A nanobody against a DsrH/TusB family sulfur relay protein

The target is a DsrH/TusB family sulfur relay protein from Kangiella, or possibly one domain of it. The site is a largely helical surface with adjoining loops, and the binder is a 125-residue nanobody.

Target sequence: MKTLYILNNPQLFNQCSSAMNEEDALLLIENAVLLSDQLEPRPNYFVLEEDLIARGLNNNLEWQTKNYEGFVQLTLDCDKSVSWL

Starting nanobody: QVQLQESGGGLVQAGGSLRLSCAASGHDISGYAVGWFRQAPGKEREFVGAINLLIDTTSYADSVKDRFTISRDNAKNTVYLEMNNLKPEDTAVYYCAAGRVLISRERLADSYDYWGQGTQVTVSS

Predicted starting complex, target first:
Amino acid sequence: MKTLYILNNPQLFNQCSSAMNEEDALLLIENAVLLSDQLEPRPNYFVLEEDLIARGLNNNLEWQTKNYEGFVQLTLDCDKSVSWL
Amino acid sequence: QVQLQESGGGLVQAGGSLRLSCAASGHDISGYAVGWFRQAPGKEREFVGAINLLIDTTSYADSVKDRFTISRDNAKNTVYLEMNNLKPEDTAVYYCAAGRVLISRERLADSYDYWGQGTQVTVSS
């Protein structure tokens, strides 16, 4: 089972990551995209491009980005999603 | 550009308390990590503790755990180091440092971009 974790609150990252299994995916949205400057990228970590642009972030650590269409595809590629608020 | 200024250092008796302030100017540090480091004469600079203002977490060196507390006042763009039950071994120049630091590297002085000039803490026996 592959779960997509959708995180919008950076202060909840530690709780979210500890609930994840190795094969799960993480998508950062809203203010959580700020984590892309402080966490090393991983193959299962994604950041919403629209929210990076809205905050003027340059993606200096080269996280994998998704636009809204990519967000939909991530959801379809996973067995379920959990909004970690 | 972020500028950091430590204050609150001084002379205190063993067992006493001090609160250090790290005031930031030039930029809001609310998405930064802020670390406290100290250096005694003839010793290497050592990690004391850090607060990650983005994820709201703290960490401490084992030697100060349970005696020191880091807190923040976002309205004043300031981080505090509350030092309790001070020992002569805590005598050092204390520095605050700030940056967009990888969470895995918050204990490493070289990870921080901005540094204060330091404040002397002296603990008498």

Residues are numbered sequentially along each chain, without an antibody numbering scheme. All structures, and all judgments of whether a mutation helps or harms binding, are computed rather than measured.

On the target, Pro10, Gln11, Phe13, Asn14, Leu34, Leu35, Asp37 and Gln38 lie in helices, and Leu39, Glu40 and Leu61 in loops. The binder faces them with its three complementarity-determining regions (CDRs). Target Gln38 hydrogen-bonds to the Gly31 backbone in CDR1, to Asn52 in CDR2 and to the Ile103 backbone in CDR3. Every mutation is in the binder, and each trial is made from and compared with the reference, the best design so far.

1. Carrying p.Asn52Asp, p.Ile103Ser, p.Leu108Asp and p.Tyr112Trp, the nanobody is probably a weaker binder than the reference. No reliable pose emerges, so only the old contacts can guide an explanation. Aspartate lacks the amide donor that Asn52 can offer target Gln38, and serine has less surface than Ile103 to lay against target Leu39. CDR3 positions 108 and 112 had no steady contact.

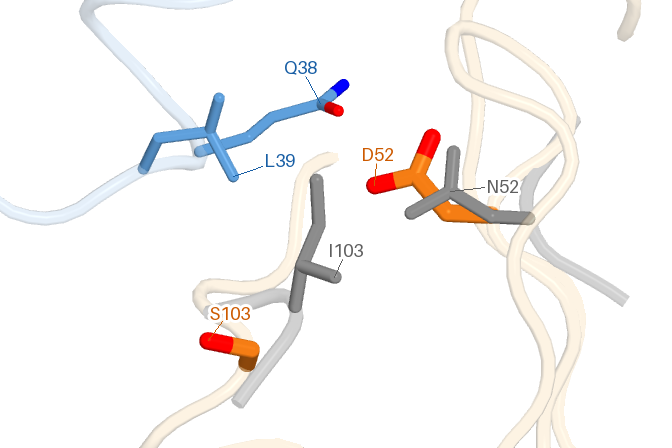
Mutations p.Ile103Ser and p.Asn52Asp beside target Gln38 and Leu39, with old side chains gray, new ones orange and target residues blue. Dashes in these pictures mark polar contacts in a single prediction; a bond that most other predictions lack is treated as absent in the text.

2. For p.Ile55Leu with p.Arg100His, the computed outcome is negative for binding. The complex cannot be modelled with confidence. In CDR2, Ile55 only grazes target Pro10, Gln11, Asn14 and Leu35, and leucine merely moves its branch point. In CDR3, the shorter, mostly neutral histidine is unlikely to keep the salt bridge from Arg100 to target Asp37.

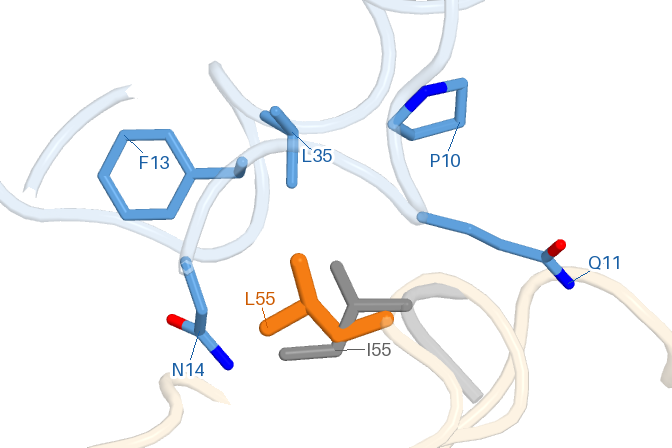
Mutation p.Ile55Leu with target Pro10, Gln11, Phe13, Asn14 and Leu35.

3. The combination of p.Leu54Gln, p.Ile55Tyr, p.Arg100Lys and p.Ile103Val seems, in the model, to hurt binding. Its placement is uncertain. Leu54 in CDR2 rests on target Pro10, Leu34, Leu35 and Gln38, a mostly nonpolar patch that may suit glutamine poorly. Tyrosine adds a bulky ring next door, while lysine and valine are conservative replacements.

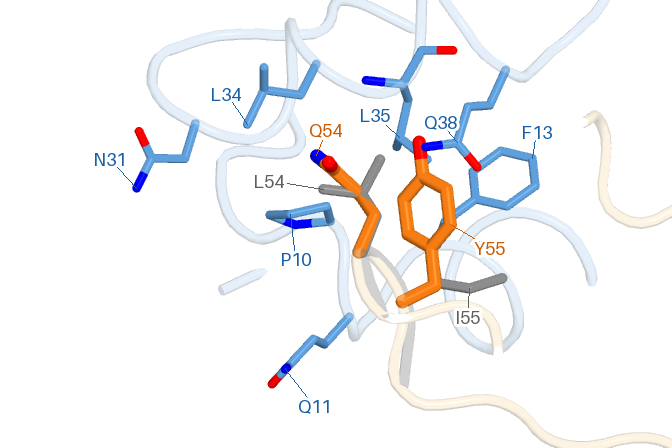
Mutations p.Ile55Tyr and p.Leu54Gln, laid onto the reference pose, near target Pro10, Phe13, Leu34, Leu35 and Gln38.

4. The predicted effect of p.Val101Gly and p.Ile103Ser on binding is a reduction. No convincing complex forms. Binder Val101 only brushes target Gln38, but glycine may loosen CDR3, and serine again shrinks the side chain facing target Leu39.

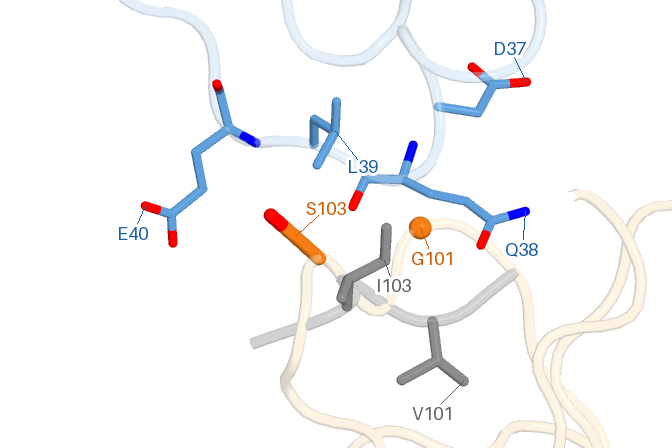
Mutations p.Ile103Ser and p.Val101Gly, laid onto the reference pose, with target Asp37, Gln38, Leu39 and Glu40.

5. Per the model, p.Asn52Arg, p.Thr57Ile, p.Val101Lys and p.Ser104Ala together probably impair recognition of the target. The pose is unresolved. Arginine may be too long to reproduce the hydrogen bond from Asn52 to target Gln38. Binder Thr57, Val101 and Ser104 had only marginal contact, with target Asn14, Gln38 and Glu40 respectively.

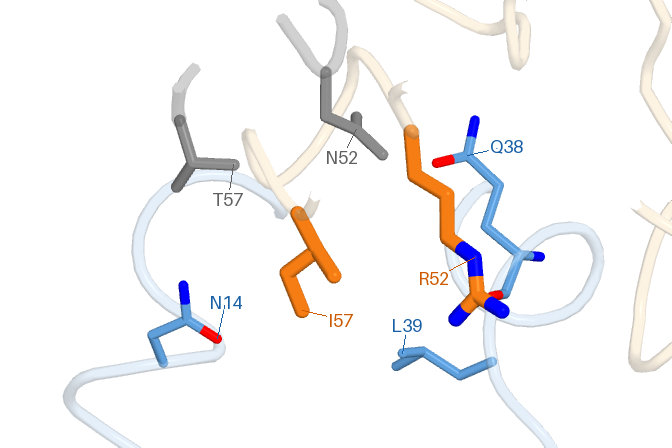
Mutations p.Asn52Arg and p.Thr57Ile near target Asn14, Gln38 and Leu39.

6. With p.Leu54Thr and p.Ile55Asn, the nanobody is expected to bind more weakly than the reference. The model settles on no clear arrangement. Two adjacent aliphatic residues become smaller and polar, which plausibly leaves target Pro10, Leu34 and Leu35 poorly covered.

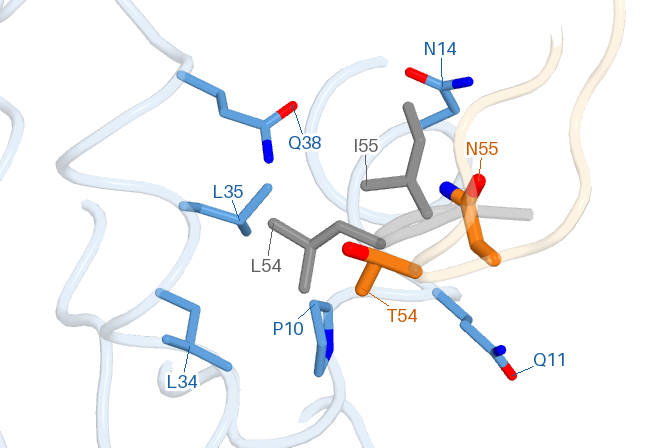
Mutations p.Leu54Thr and p.Ile55Asn, laid onto the reference pose, near target Pro10, Gln11, Leu34 and Leu35.

7. Computed against the reference, p.Leu54Arg, p.Asp56Ser, p.Arg100Lys and p.Ile103Gln come out unfavorable for binding. Again there is no dependable pose. Arginine would bring a charge to the nonpolar patch under Leu54, and serine shortens the CDR2 side chain lying against target Gln11. The shares of the two CDR3 mutations cannot be separated.

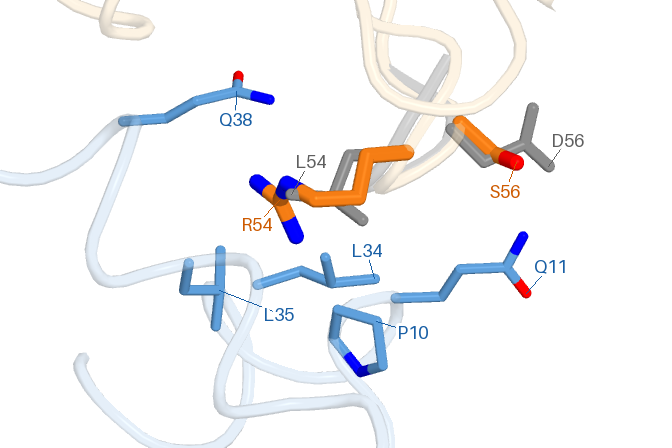
Mutations p.Leu54Arg and p.Asp56Ser, laid onto the reference pose, with target Pro10, Gln11, Leu34, Leu35 and Gln38.

8. The pair p.Gly31Thr and p.Ile55Met appears, by prediction, to help binding. Thr31 keeps the backbone hydrogen bond to target Gln38. Where Ile55 only skimmed the surface, Met55 packs against target Phe13 and Leu35. Its flexible, unbranched chain may fit where branched or polar ones do not, although neither mutation is tested alone. Both enter the reference.

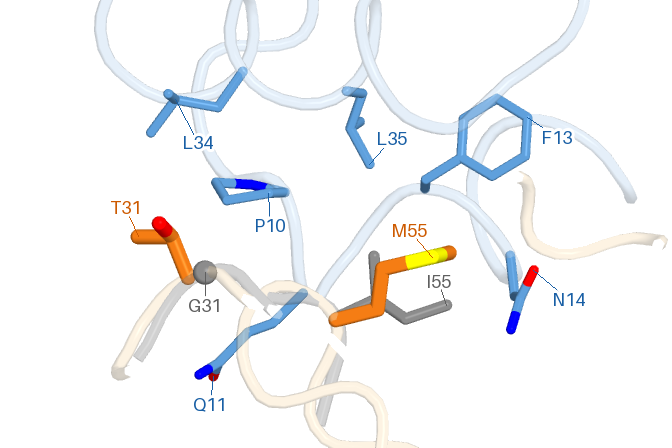
Mutations p.Ile55Met and p.Gly31Thr, with target residues including Pro10, Phe13, Leu34 and Leu35.

9. The modelled effect of p.Asp56Glu and p.Leu102Asp is a large reduction in binding. The variant cannot be placed reliably. Leu102 in CDR3 lies against target Gln38, Leu39 and Glu40; aspartate would sacrifice nonpolar packing and might be repelled by Glu40. Glutamate lengthens the side chain beside target Gln11.

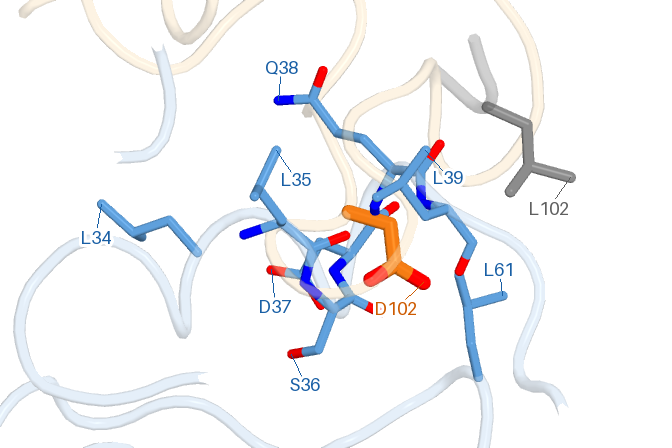
Mutation p.Leu102Asp, laid onto the reference pose, near target Asp37, Gln38, Leu39 and Leu61.

10. According to the model, p.Val101Ala with p.Leu102Gly probably impairs recognition severely. No trustworthy pose remains. Glycine removes the whole side chain that covered target Gln38 to Glu40, and alanine trims its neighbor. Lost packing and a floppier loop could therefore be costly even without an added charge.

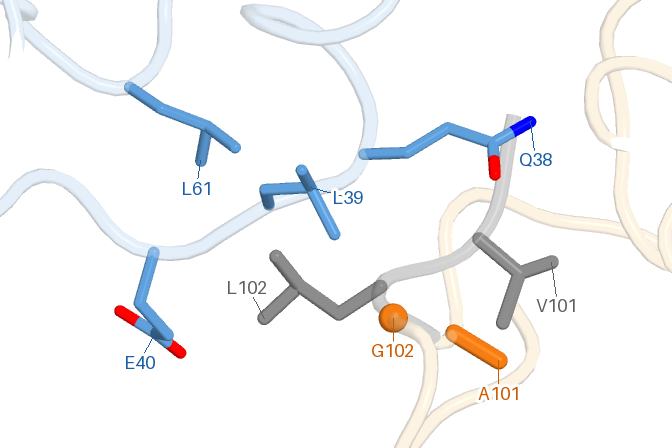
Mutations p.Leu102Gly and p.Val101Ala with target Gln38, Leu39, Glu40 and Leu61.

11. Carrying p.Arg100Ser and p.Val101Leu, the nanobody is predicted to be a far weaker binder. Its position on the target is uncertain. Serine gives up the salt bridge to target Asp37 and offers little packing in exchange, while leucine enlarges a residue at the fringe of target Gln38.

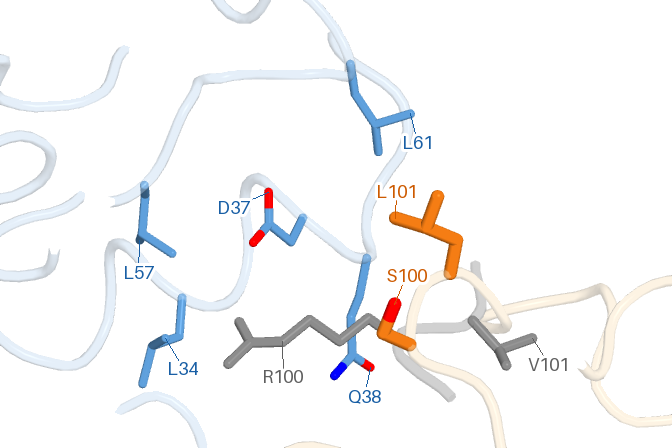
Mutations p.Arg100Ser and p.Val101Leu near target Leu34, Asp37, Gln38 and Leu61.

12. For p.Asp56Asn, p.Arg100Thr, p.Ile103Gln and p.Asp110Asn, the computed outcome is positive for binding. Asn56 still rests on target Gln11. Thr100 packs against target Asp37 in place of the salt bridge, so that bridge is dispensable here; threonine's methyl group may supply what serine lacked. Gln103, also present in trial 7, keeps the backbone hydrogen bond to target Gln38 and the packing on Leu39. Position 110 in CDR3 remains without steady contact. Removing two negative charges may suit this acidic target, but credit belongs to the set, and all four are carried forward.

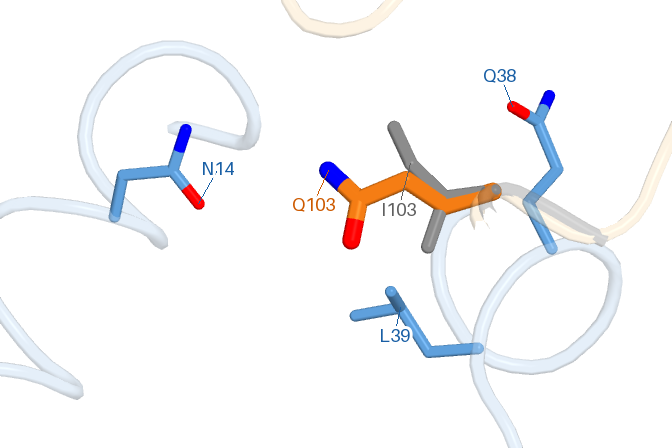
Mutation p.Ile103Gln with target Asn14, Gln38 and Leu39.

13. Together, p.Met55Arg, p.Thr100Arg, p.Gln103Ser and p.Leu108Asp seem to hurt modelled binding badly. No clear pose is found. Arg55 would put a charge against target Phe13 and Leu35, and Ser103 again offers target Leu39 little surface. Restoring Arg100 does not rescue the set, and position 108 had no steady contact to lose.

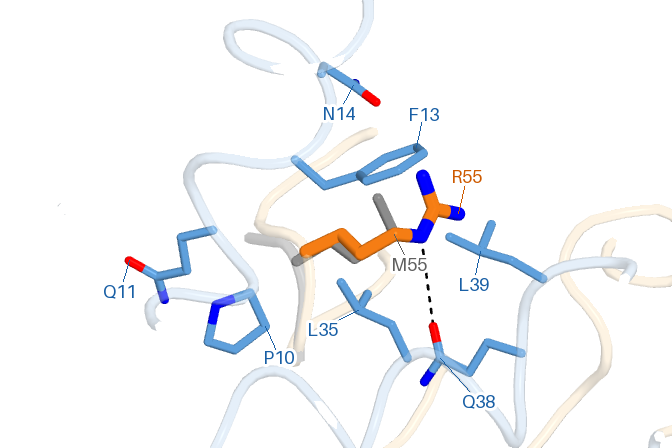
Mutation p.Met55Arg, with target residues including Pro10, Phe13, Asn14 and Leu35.

14. The expected effect of p.Asn52Ile, p.Asn56Ser, p.Val101Leu and p.Arg105Asp on binding is a steep reduction. The arrangement of the complex is doubtful. Isoleucine's side chain cannot hydrogen-bond to target Gln38, and serine may lose touch with target Gln11. Leu101 alters a marginal contact, while Asp105 reverses a CDR3 charge that had no steady partner.

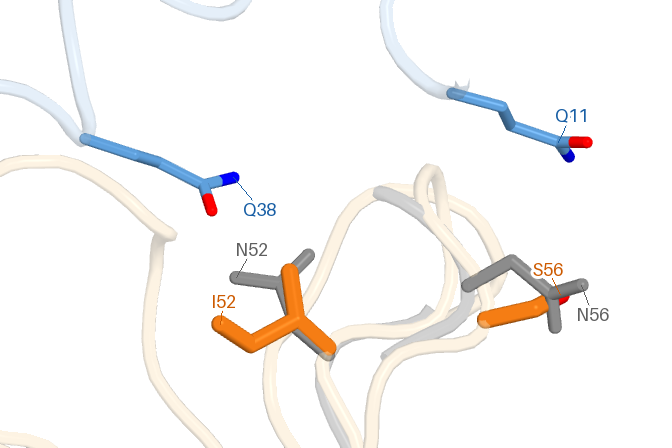
Mutations p.Asn52Ile and p.Asn56Ser, laid onto the reference pose, with target Gln11 and Gln38.

15. Per the model, p.Ala33Ser with p.Glu106Ile probably enhances recognition of the target. Neither position, in CDR1 and CDR3 respectively, makes steady contact before or after. Elsewhere, binder Gln103 gains packing on target Gln38 while Leu54 loses it. The contacts do not explain the gain, though a shift in loop shape or the loss of another negative charge may contribute. Both mutations join the reference.

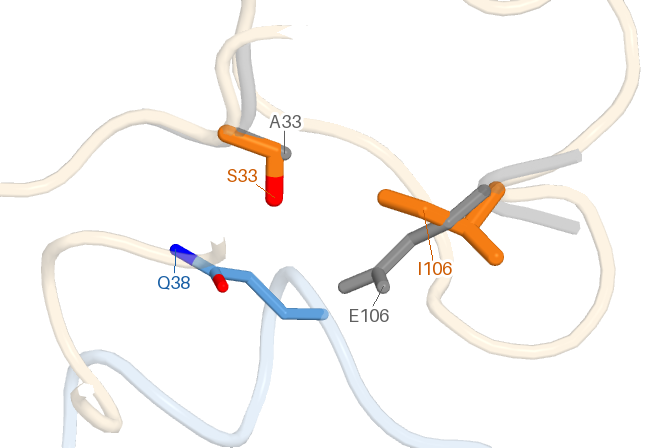
Mutations p.Ala33Ser and p.Glu106Ile with target Gln38.

16. With p.Ser33Val and p.Leu102His, the nanobody is computed to be a much weaker binder than the reference. Val33 now grazes target Gln38. His102 keeps contact with Gln38 but trades target Leu39 and Glu40 for Leu61. Binder Gln103 also loses its packing on Gln38, and Ser104 loses a hydrogen bond to Glu40 that the reference has. One or both mutations apparently unsettle this stretch of CDR3.

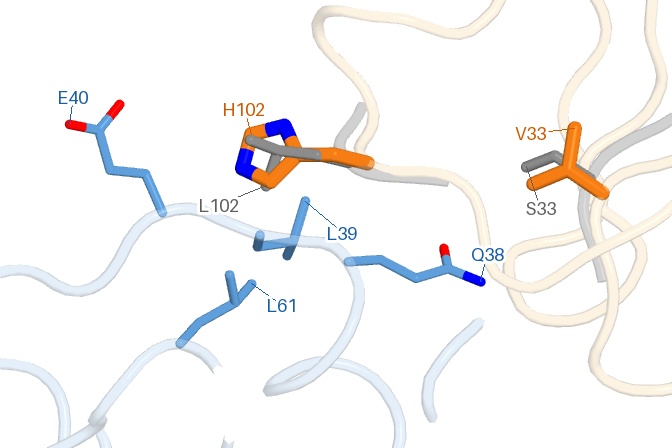
Mutations p.Leu102His and p.Ser33Val with target Gln38, Leu39, Glu40 and Leu61.

17. Computed against the reference, p.Leu54Thr, p.Thr57Leu, p.Val101Ala and p.Leu102Arg are strongly negative for binding. No credible pose results. Both packing leucines are replaced, one facing target Pro10, Leu34 and Leu35 and the other target Gln38 to Glu40. Any attraction between Arg102 and the nearby target acids evidently fails to compensate. Positions 57 and 101 had only light contact.

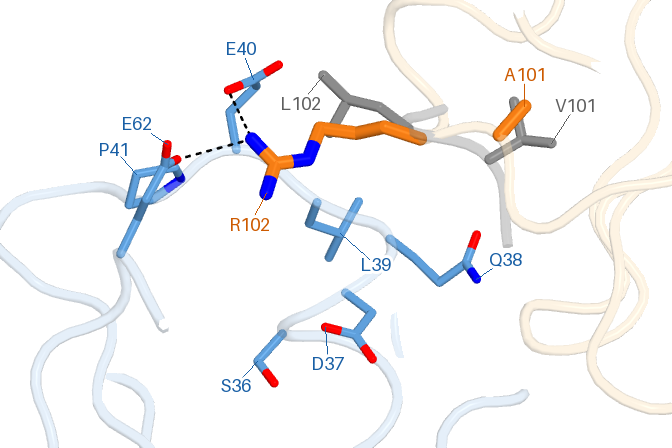
Mutations p.Leu102Arg and p.Val101Ala near target Asp37, Gln38, Leu39 and Glu40.

The best design is the reference from trial 15, carrying p.Gly31Thr, p.Ala33Ser, p.Ile55Met, p.Asp56Asn, p.Arg100Thr, p.Ile103Gln, p.Glu106Ile and p.Asp110Asn. It is predicted to bind far better than the starting nanobody, and its interface is modelled with confidence.

Final nanobody: QVQLQESGGGLVQAGGSLRLSCAASGHDISTYSVGWFRQAPGKEREFVGAINLLMNTTSYADSVKDRFTISRDNAKNTVYLEMNNLKPEDTAVYYCAAGTVLQSRIRLANSYDYWGQGTQVTVSS

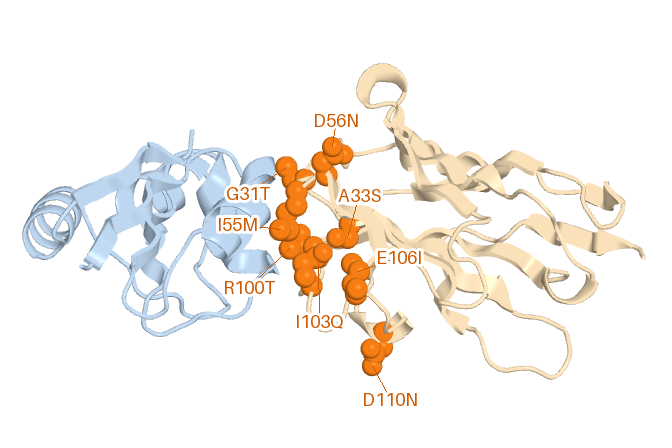
The whole final complex, with the target pale blue, the binder pale orange and side chains that differ from the start as orange spheres.

The predictions favor a binder that surrounds target Gln38 with hydrogen bonds, from the backbones at positions 31 and 103 and from a small amide residue, Asn52. On one side, they favor nonpolar Leu54 and flexible Met55 over target Pro10, Phe13, Leu34 and Leu35, with neutral Asn56 against Gln11. On the other, they favor compact Thr100 against target Asp37 and Gln38, aliphatic Leu102 across Gln38 to Glu40, a side chain as long as Gln103 against Gln38 and Leu39, and Ser104 hydrogen-bonded to Glu40.

Because mutations always come in groups, these preferences are inferences. The predictions weigh against replacing binder Asn52, Leu54, Val101 or Leu102, against polar or charged residues at 55, and against serine at 56, 100 or 103. Overall, they favor close, uncharged packing around the hydrogen bonds to target Gln38, with no need for a salt bridge to Asp37.